Interviewer: The target is an archaeal VRR-NUC domain-containing protein, with this sequence: MIRIGTCPKKLNEGGYKKYMENKGYKCIKLSRANRESIIHSFKYLRDYYNHWAEINDFLDFKLEKCFKVGSPDFLIIDRIGNYWLCEFKSKNDFLSVNQLSWLKRNEELPIEITIAVD

The starting minibinder is: MEKEKAKERLLELFLKSFNNLMKEIKSQENEKAKEWFKKVSSPSSLSDFAKALKKVLKEMDSDFSDDFEVFELLYEIIKELLKDLGIDI

Folding the sequences together gives this model.
Amino acid sequence: MIRIGTCPKKLNEGGYKKYMENKGYKCIKLSRANRESIIHSFKYLRDYYNHWAEINDFLDFKLEKCFKVGSPDFLIIDRIGNYWLCEFKSKNDFLSVNQLSWLKRNEELPIEITIAVD
Amino acid sequence: MEKEKAKERLLELFLKSFNNLMKEIKSQENEKAKEWFKKVSSPSSLSDFAKALKKVLKEMDSDFSDDFEVFELLYEIIKELLKDLGIDI
């Protein structure tokens, strides 16, 4: 379930986060260094969404996959609790061995590779 | 017009990813495989790139098994992305 997304603006990673947030998405940077802070913040996300929302299944059973080497940059959540994982690729970027391995192991997850077109 | 720019950008992404994988294989044990993969480096389209990579993967033997897995990962990701674009290979 890997798809291509496009970004119509010349953005870096931080710019893409702001761009998605301005469109009304929650856009959470995933990192090992922030694992505990991220997990703590999800308590409030569960209370915000309907308990059958797709994000709750992810939080319960799949979140730890996102703290492994090669994992995507962002967790993106829409207003009703649908989610996907986003690997953002700026101009001249590439997919590393670790990123390819992670994608193959986790291809059942909703993954977008987002490319900056401009 | 935006679709064509996206295809161009995807080809660039995949070629750079392929070249990065080439740097990560064991060079002296894989010089013959590197020669094969150099033939993949100038594709005219995403589909041509994927077909060329698939052909090289079929020609690799057991002496290149570790390198096979690395390039197979790239091929499988490209195949899924092309399928998402309506290109089946």
């Amino acid at each position: 379930m890997i798809r291509i997304g496009t970004c119509p603006k010349k953005l870096n990673e931080g710019g893409y986060k702001k761009y998605m947030e301005n469109k009304g998405y929650k856009c959470i940077k995933l990192s090992r260094a922030n694992r505990e802070s991220i997990i703590h913040s999800f308590k409030y996300l569960r209370d915000y969404y309907n308990h059958w929302a797709e994000i709750n299944d992810f939080l319960d059973f799949k979140l730890e996959k996102c703290f492994k080497v090669g994992s995507p940059d962002f967790l993106i959540i829409d207003r009703i609790g649908n989610y996907w994982l986003c690997e953002f690729k700026s101009k001249n970027d590439f997919l590393s061995v670790n990123q390819l391995s992670w994608l193959k192991r986790n291809e059942e997850l909703p993954i977008e590779i987002t490319i900056a077109v401009d | 017009m935006e679709k064509e720019k996206a295809k161009e950008r995807l080809l660039e992404l995949f070629l750079k990813s392929f070249n990065n994988l080439m740097k990560e294989i064991k060079s002296q044990e894989n010089e013959k495989a590197k020669e094969w993969f150099k033939k993949v480096s100038s594709p005219s389209s995403l589909s041509d790139f994927a077909k060329a990579l698939k052909k090289v993967l079929k020609e690799m033997d057991s002496d290149f098994s570790d390198d096979f897995e690395v390039f197979e990962l790239l091929y499988e990701i490209i195949k899924e992305l092309l399928k998402d674009l309506g290109i089946d290979i």

All structures and binding effects here are computed predictions, with nothing measured experimentally.

What happens in the first trial, with arginine in place of the binder's Lys16?

Designer: The predicted effect is positive. In helix 1, lysine only rests against the target's Asn92. Arginine keeps that contact, adds Asp93, and hydrogen bonds to the backbone of Lys91 and Asp93 in the same target loop. Its broad tip can donate several hydrogen bonds, which may help here. This becomes the working design, the best so far and the base for the next change.

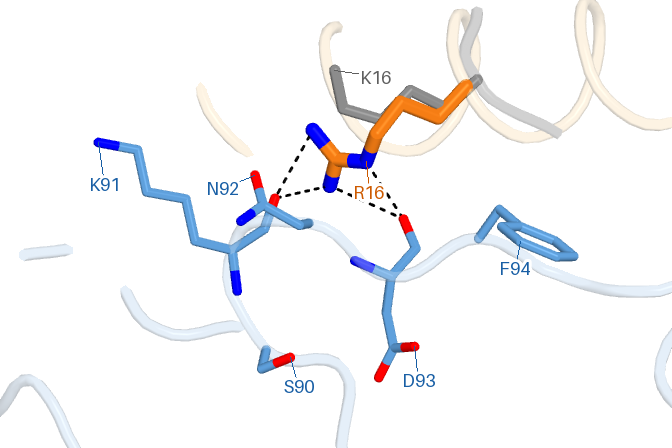
Arginine (orange) in place of binder Lys16 (gray), with target residues Ser90 to Phe94 in blue. Only one of the repeated predictions is pictured each time, with dashes for its possible hydrogen bonds; the description keeps to bonds found in a majority of the models.

Interviewer: What about aspartate in place of Glu80, in the binder's helix 4?

Designer: That is a large predicted loss, so Glu80 stays. Glutamate sits near the target's Glu107, a like charge, while the shorter aspartate only grazes target Ile2. A few contacts form elsewhere, and binder Leu81 loses target Ile113, but these shifts don't explain so large a drop.

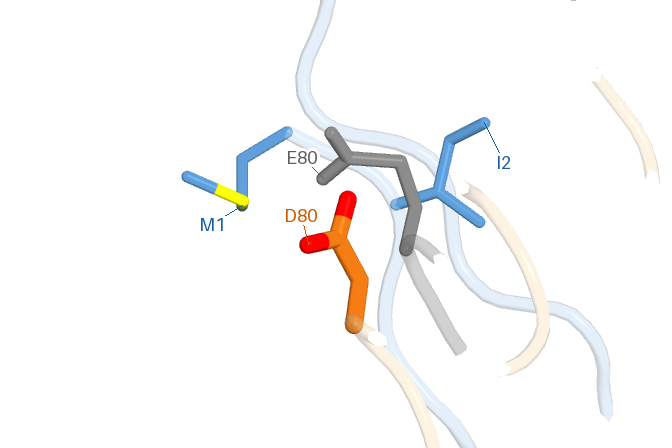
Aspartate in place of Glu80, with target Met1 and Ile2.

Interviewer: And tyrosine in place of Asp84, further along that helix?

Designer: It comes out behind in the prediction. Aspartate lies against the target's Arg3 and hydrogen bonds to the backbone of its Ile4. Tyrosine touches both without making the bond, and binder Ile77 and Leu81 each lose some packing. A small polar group seems to suit this target strand better.

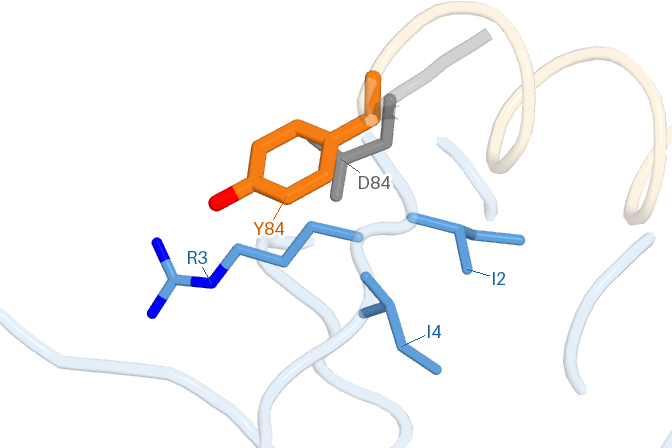
Tyrosine in place of Asp84, with target Ile2, Arg3 and Ile4.

Interviewer: How does asparagine in place of the binder's Val70 fare?

Designer: The prediction is about level. In this design the valine, on helix 4, has no consistent partner, whereas asparagine touches the target's Val97. The added contact brings no evident benefit, and valine stays.

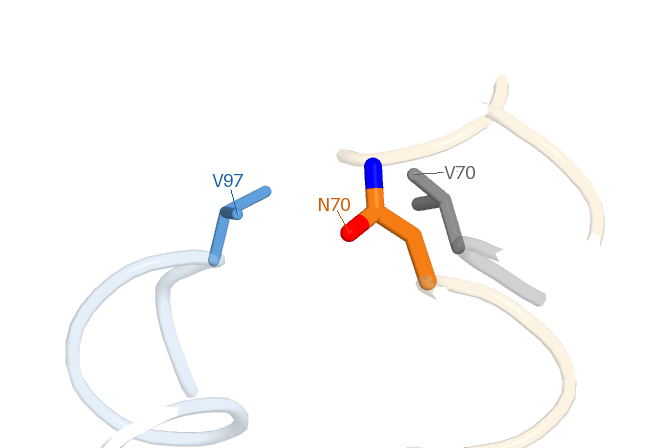
Asparagine in place of Val70, with target Val97.

Interviewer: What does isoleucine in place of the binder's Leu73 do?

Designer: It gives a predicted gain and joins the working design. From helix 4, leucine meets the target's Ser101 and Lys104. Isoleucine keeps Lys104 but trades the serine for Leu100, a more hydrophobic partner on the target helix. Binder Val70 also reaches that leucine, and binder Phe14 meets target Leu95, although binder Leu13 and Leu81 lose some packing. Branching nearer the backbone plausibly fits this surface better.

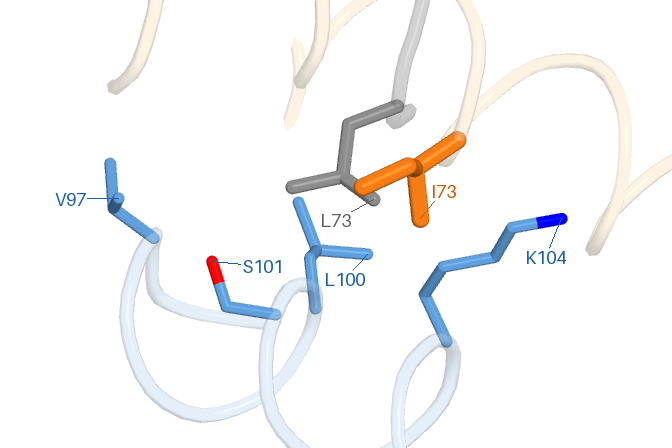
Isoleucine in place of Leu73, with target Val97, Leu100, Ser101 and Lys104.

Interviewer: And the same swap further along, isoleucine in place of the binder's Leu81?

Designer: There is little predicted difference, so leucine remains. It spans Ile2, Arg3 and Ile4 on the target strand. Isoleucine gives up the arginine but holds both hydrophobic partners, which suggests that those matter more.

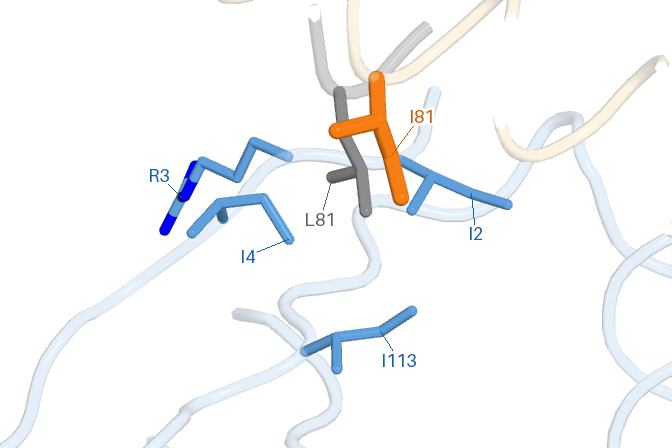
Isoleucine in place of Leu81, with target Ile2, Arg3, Ile4 and Ile113.

Interviewer: What about glutamine in place of that Leu81?

Designer: The predicted effect is strongly negative. Of leucine's target partners, glutamine retains only Ile4. Binder Val70, Leu74 and Ile77 also lose contacts with the target helix. A polar amide is probably a poor match for the strand's isoleucines, and it seems to unsettle the packing along helix 4.

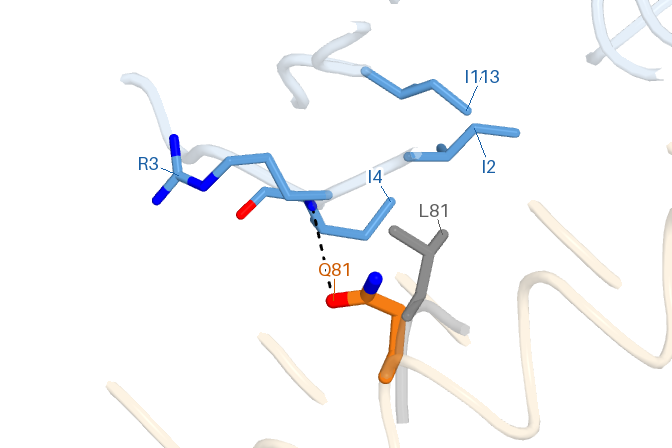
Glutamine in place of Leu81, with target Ile2, Arg3, Ile4 and Ile113.

Interviewer: The next trial puts glycine in place of the binder's Ile73. How does it compare?

Designer: It falls behind in the prediction. Isoleucine covers the target's Leu100 and Lys104, but glycine, with no side chain, hardly reaches even the lysine. Despite some new contacts elsewhere, binder Leu21 loses target Val97 and Leu100. The likely cost is thinner hydrophobic packing, and glycine also tends to destabilize helices.

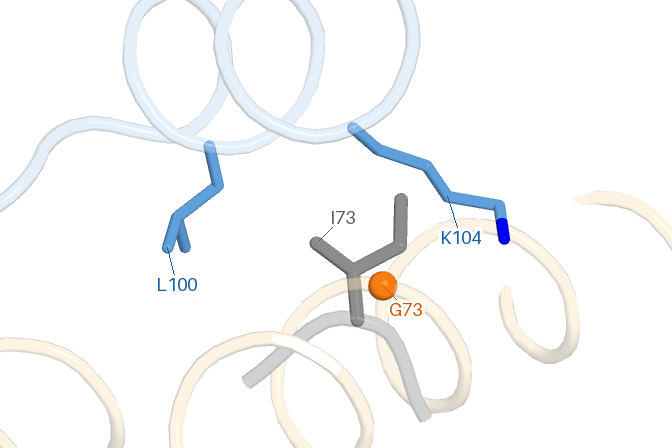
Glycine in place of Ile73, with target Leu100 and Lys104.

Interviewer: What happens with lysine back in place of the binder's Arg16?

Designer: The prediction hardly moves. Arginine now hydrogen bonds to the backbone of target Lys91, Asn92 and Asp93, while lysine touches and bonds to Asn92 alone. That may be enough in this version of the binder, so arginine's earlier advantage seems to depend on context. The working design keeps Arg16.

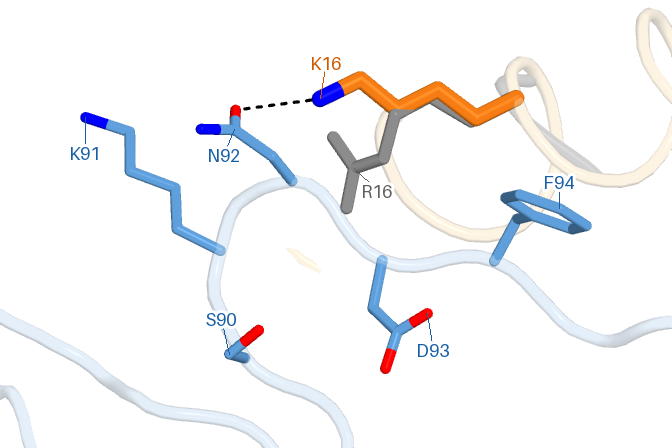
Lysine in place of Arg16, with target residues Ser90 to Phe94.

Interviewer: And tryptophan in place of the binder's Asp84?

Designer: That brings a large predicted loss. Like tyrosine, it lies against target Arg3 and Ile4 without aspartate's backbone hydrogen bond. It also removes a negative charge near the arginine, and extra aromatic surface apparently cannot make up for what is lost.

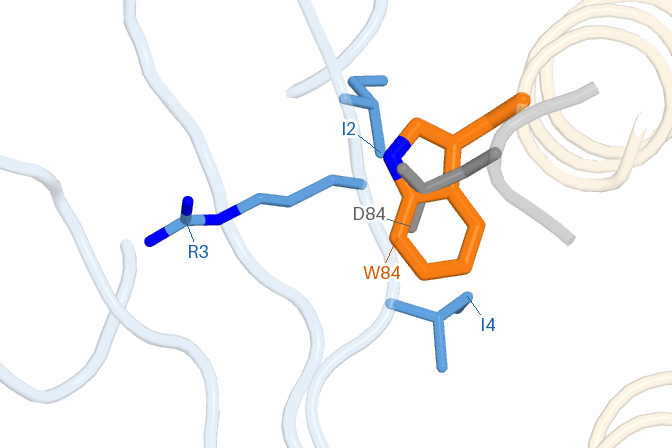
Tryptophan in place of Asp84, with target Ile2, Arg3 and Ile4.

Interviewer: How about tryptophan in place of the binder's Ile73?

Designer: It comes out far behind in the prediction. On the target, tryptophan keeps Lys104, leaves Leu100, reaches Ile2 and Leu103, and hydrogen bonds to Glu107. But the binder shifts, and its Lys5, Leu10 and Leu13 lose target Val117, Ile115 and Lys89, respectively. The ring seems too bulky to fit without disturbing helix 1.

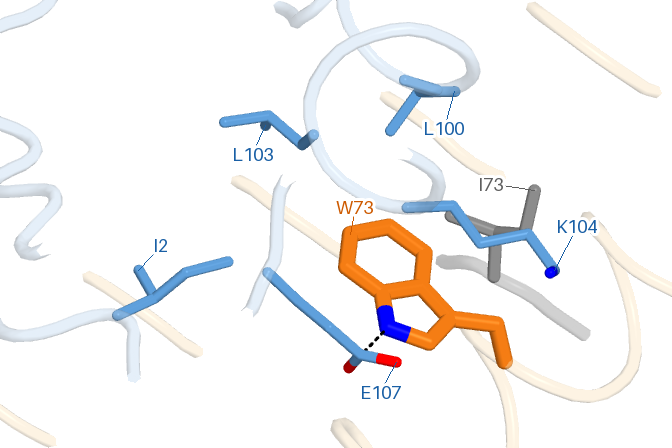
Tryptophan in place of Ile73, with target Ile2, Leu100, Leu103, Lys104 and Glu107.

Interviewer: What follows from serine in place of Leu13, in the binder's helix 1?

Designer: A large predicted loss. Leucine nestles against the target's Lys89 and Phe94. With serine, the binder has no reliably predicted placement, so there are no new contacts to interpret. Presumably a small polar side chain cannot supply the packing that leucine does.

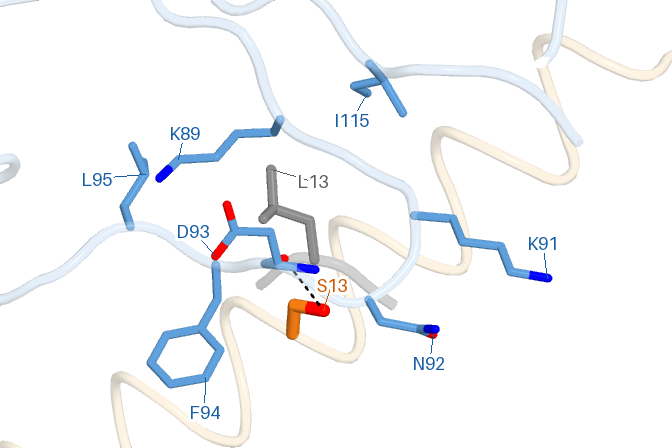
Serine in place of Leu13, with target residues including Lys89, Phe94, Leu95 and Ile115.

Interviewer: And arginine in place of that same Leu13?

Designer: The predicted effect is again strongly negative. Arginine exchanges leucine's partners for target Lys91 and hydrogen bonds to the backbone of target Ser90 and Asp93. The binder moves, forming a salt bridge from its Glu72 to target Lys104, while its Lys5, Leu10 and Phe14 lose contacts. The new polar bonds appear not to repay the lost hydrophobic fit.

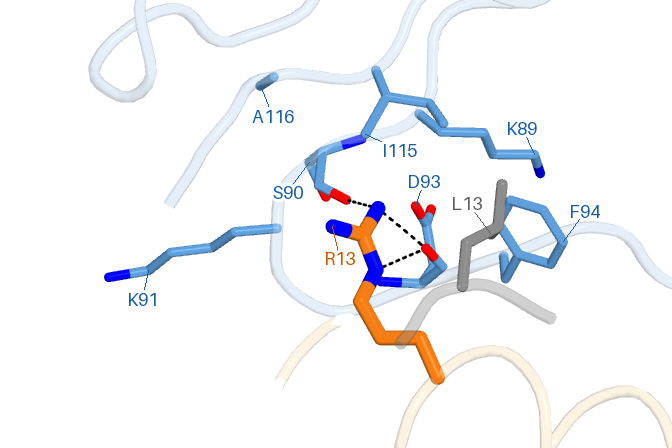
Arginine in place of Leu13, with target residues including Lys89, Ser90, Lys91, Asp93 and Phe94.

Interviewer: What does phenylalanine in place of the binder's Met1 do?

Designer: The predicted effect is neutral, and methionine stays. Neither side chain makes lasting contact with the target from this terminal loop, so the ring has no obvious surface to use.

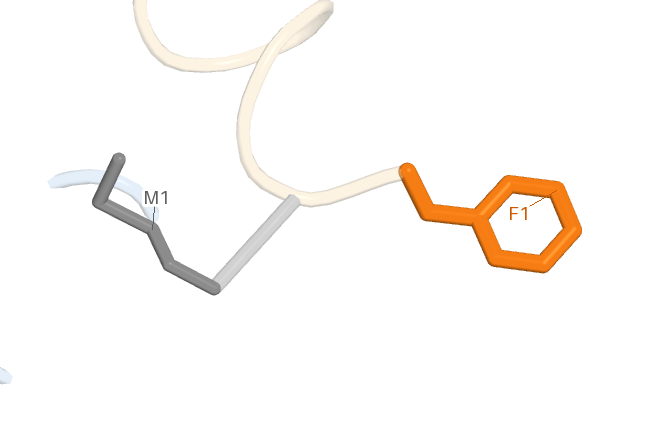
Phenylalanine in place of binder Met1, with the old binder overlaid on the new pose and no target residue near enough to draw.

Interviewer: How does glutamate in place of the binder's Val70 turn out?

Designer: It is a predicted loss. In the working design, valine now touches both Val97 and Leu100 of the target. Glutamate keeps only Val97, and binder Phe14 and Leu21 lose some packing. Neutral asparagine is tolerated in the earlier trial, before valine has these contacts, so the cost may lie in the charge, the lost packing, or both.

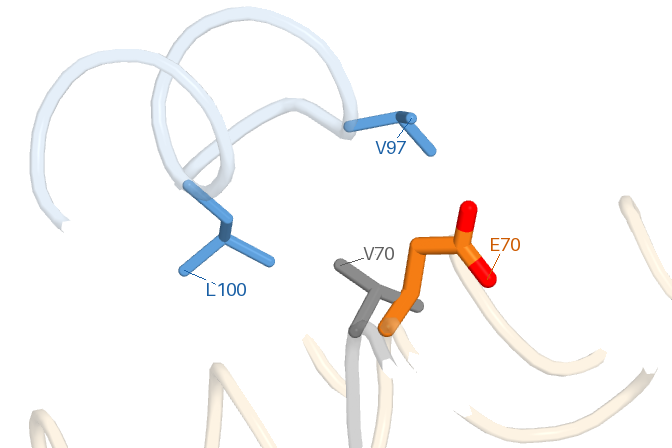
Glutamate in place of Val70, with target Val97 and Leu100.

Interviewer: What about leucine in place of the binder's Asp84?

Designer: The prediction puts it far behind. Aspartate's contacts with target Arg3 and Ile4 disappear, and leucine finds no stable partner. Binder Val70, Leu74 and Ile77 also lose contacts on the target helix. Together with the aromatic changes, this suggests that larger, less polar side chains fit poorly here.

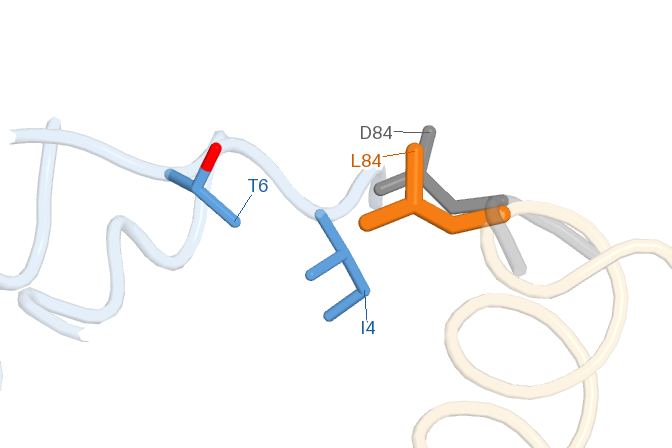
Leucine in place of Asp84, with the old binder overlaid on the new pose and target Ile4 and Thr6 drawn.

Interviewer: And lysine in place of the binder's Leu13?

Designer: That gives a large predicted loss. Leucine's packing against target Lys89 and Phe94 gives way to a complex too uncertain to read. Short and long polar replacements alike fare badly, which points to a need for a hydrophobic side chain.

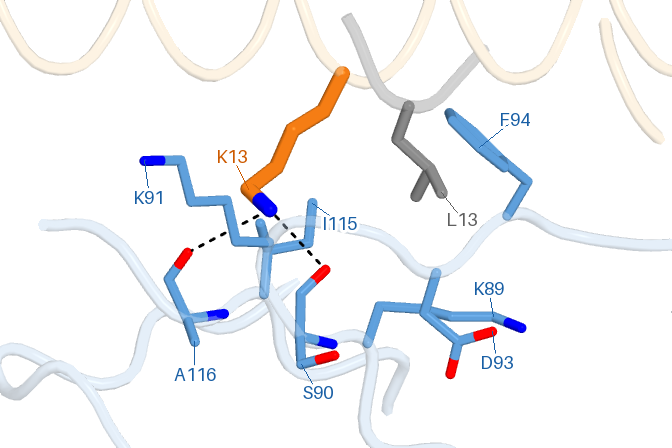
Lysine in place of Leu13, with target residues including Lys89, Phe94 and Ile115.

Interviewer: What comes of tryptophan in place of Ala6, in the binder's helix 1?

Designer: It is roughly a tie in the prediction, so alanine stays. Alanine only brushes the target's Ile115 and Val117, while tryptophan settles against target Thr6 and Val117. Meanwhile binder Asp84 loses its backbone bond to target Ile4. The effects may cancel, or that bond may be only part of aspartate's value.

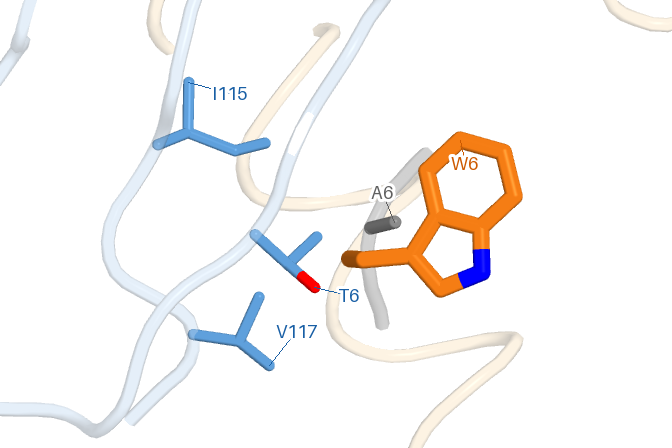
Tryptophan in place of Ala6, with target Thr6, Ile115 and Val117.

Interviewer: And arginine in place of the binder's Glu2?

Designer: The prediction is essentially unchanged, and glutamate stays. From the binder's opening loop, either residue only skims target Val117, which probably explains why reversing the charge matters so little.

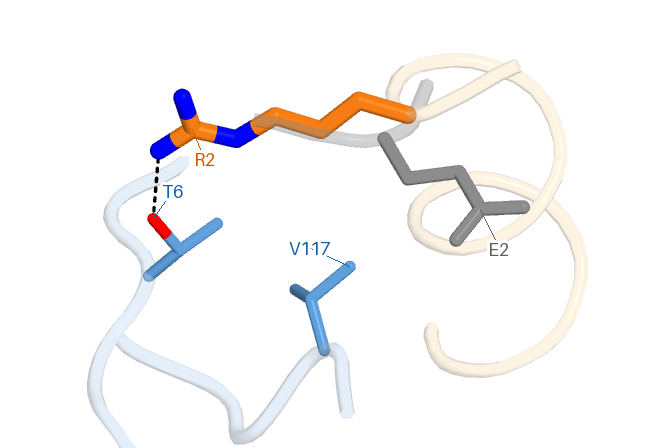
Arginine in place of Glu2, with target Thr6 and Val117.

Interviewer: Which design is best overall?

Designer: The one with arginine in place of Lys16 and isoleucine in place of Leu73. It comes out far ahead of the start in the prediction, with a confidently modelled interface. Its sequence is: MEKEKAKERLLELFLRSFNNLMKEIKSQENEKAKEWFKKVSSPSSLSDFAKALKKVLKEMDSDFSDDFEVFEILYEIIKELLKDLGIDI

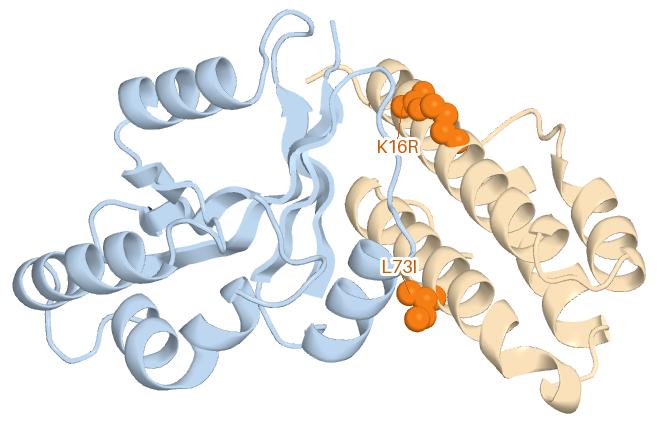
The whole final complex, with the target pale blue, the binder pale orange, and the changed side chains, Arg16 and Ile73, as orange spheres.

Interviewer: So what does this target want from a binder?

Designer: The predictions favor a close hydrophobic fit from helices 1 and 4, edged by hydrogen bonds to the target's backbone. On the binder, that means leucine at 13 against target Lys89 and Phe94, isoleucine at 73 and valine at 70 against target Leu100, and leucine or isoleucine at 81 against target Ile2 and Ile4. Binder Leu10, Phe14, Leu21, Leu74 and Ile77 fill out this surface, though no trial changes them.

At the edges, they favor aspartate at 84 beside the target strand, glutamate over aspartate at 80, and arginine at 16 facing the target loop, with lysine comparable once Ile73 is present. The changes tried at binder positions 1, 2 and 6 matter little. The predictions disfavor polar side chains at 13 and 81, glutamate at 70, either glycine or a bulky ring at 73, and large hydrophobic residues at 84.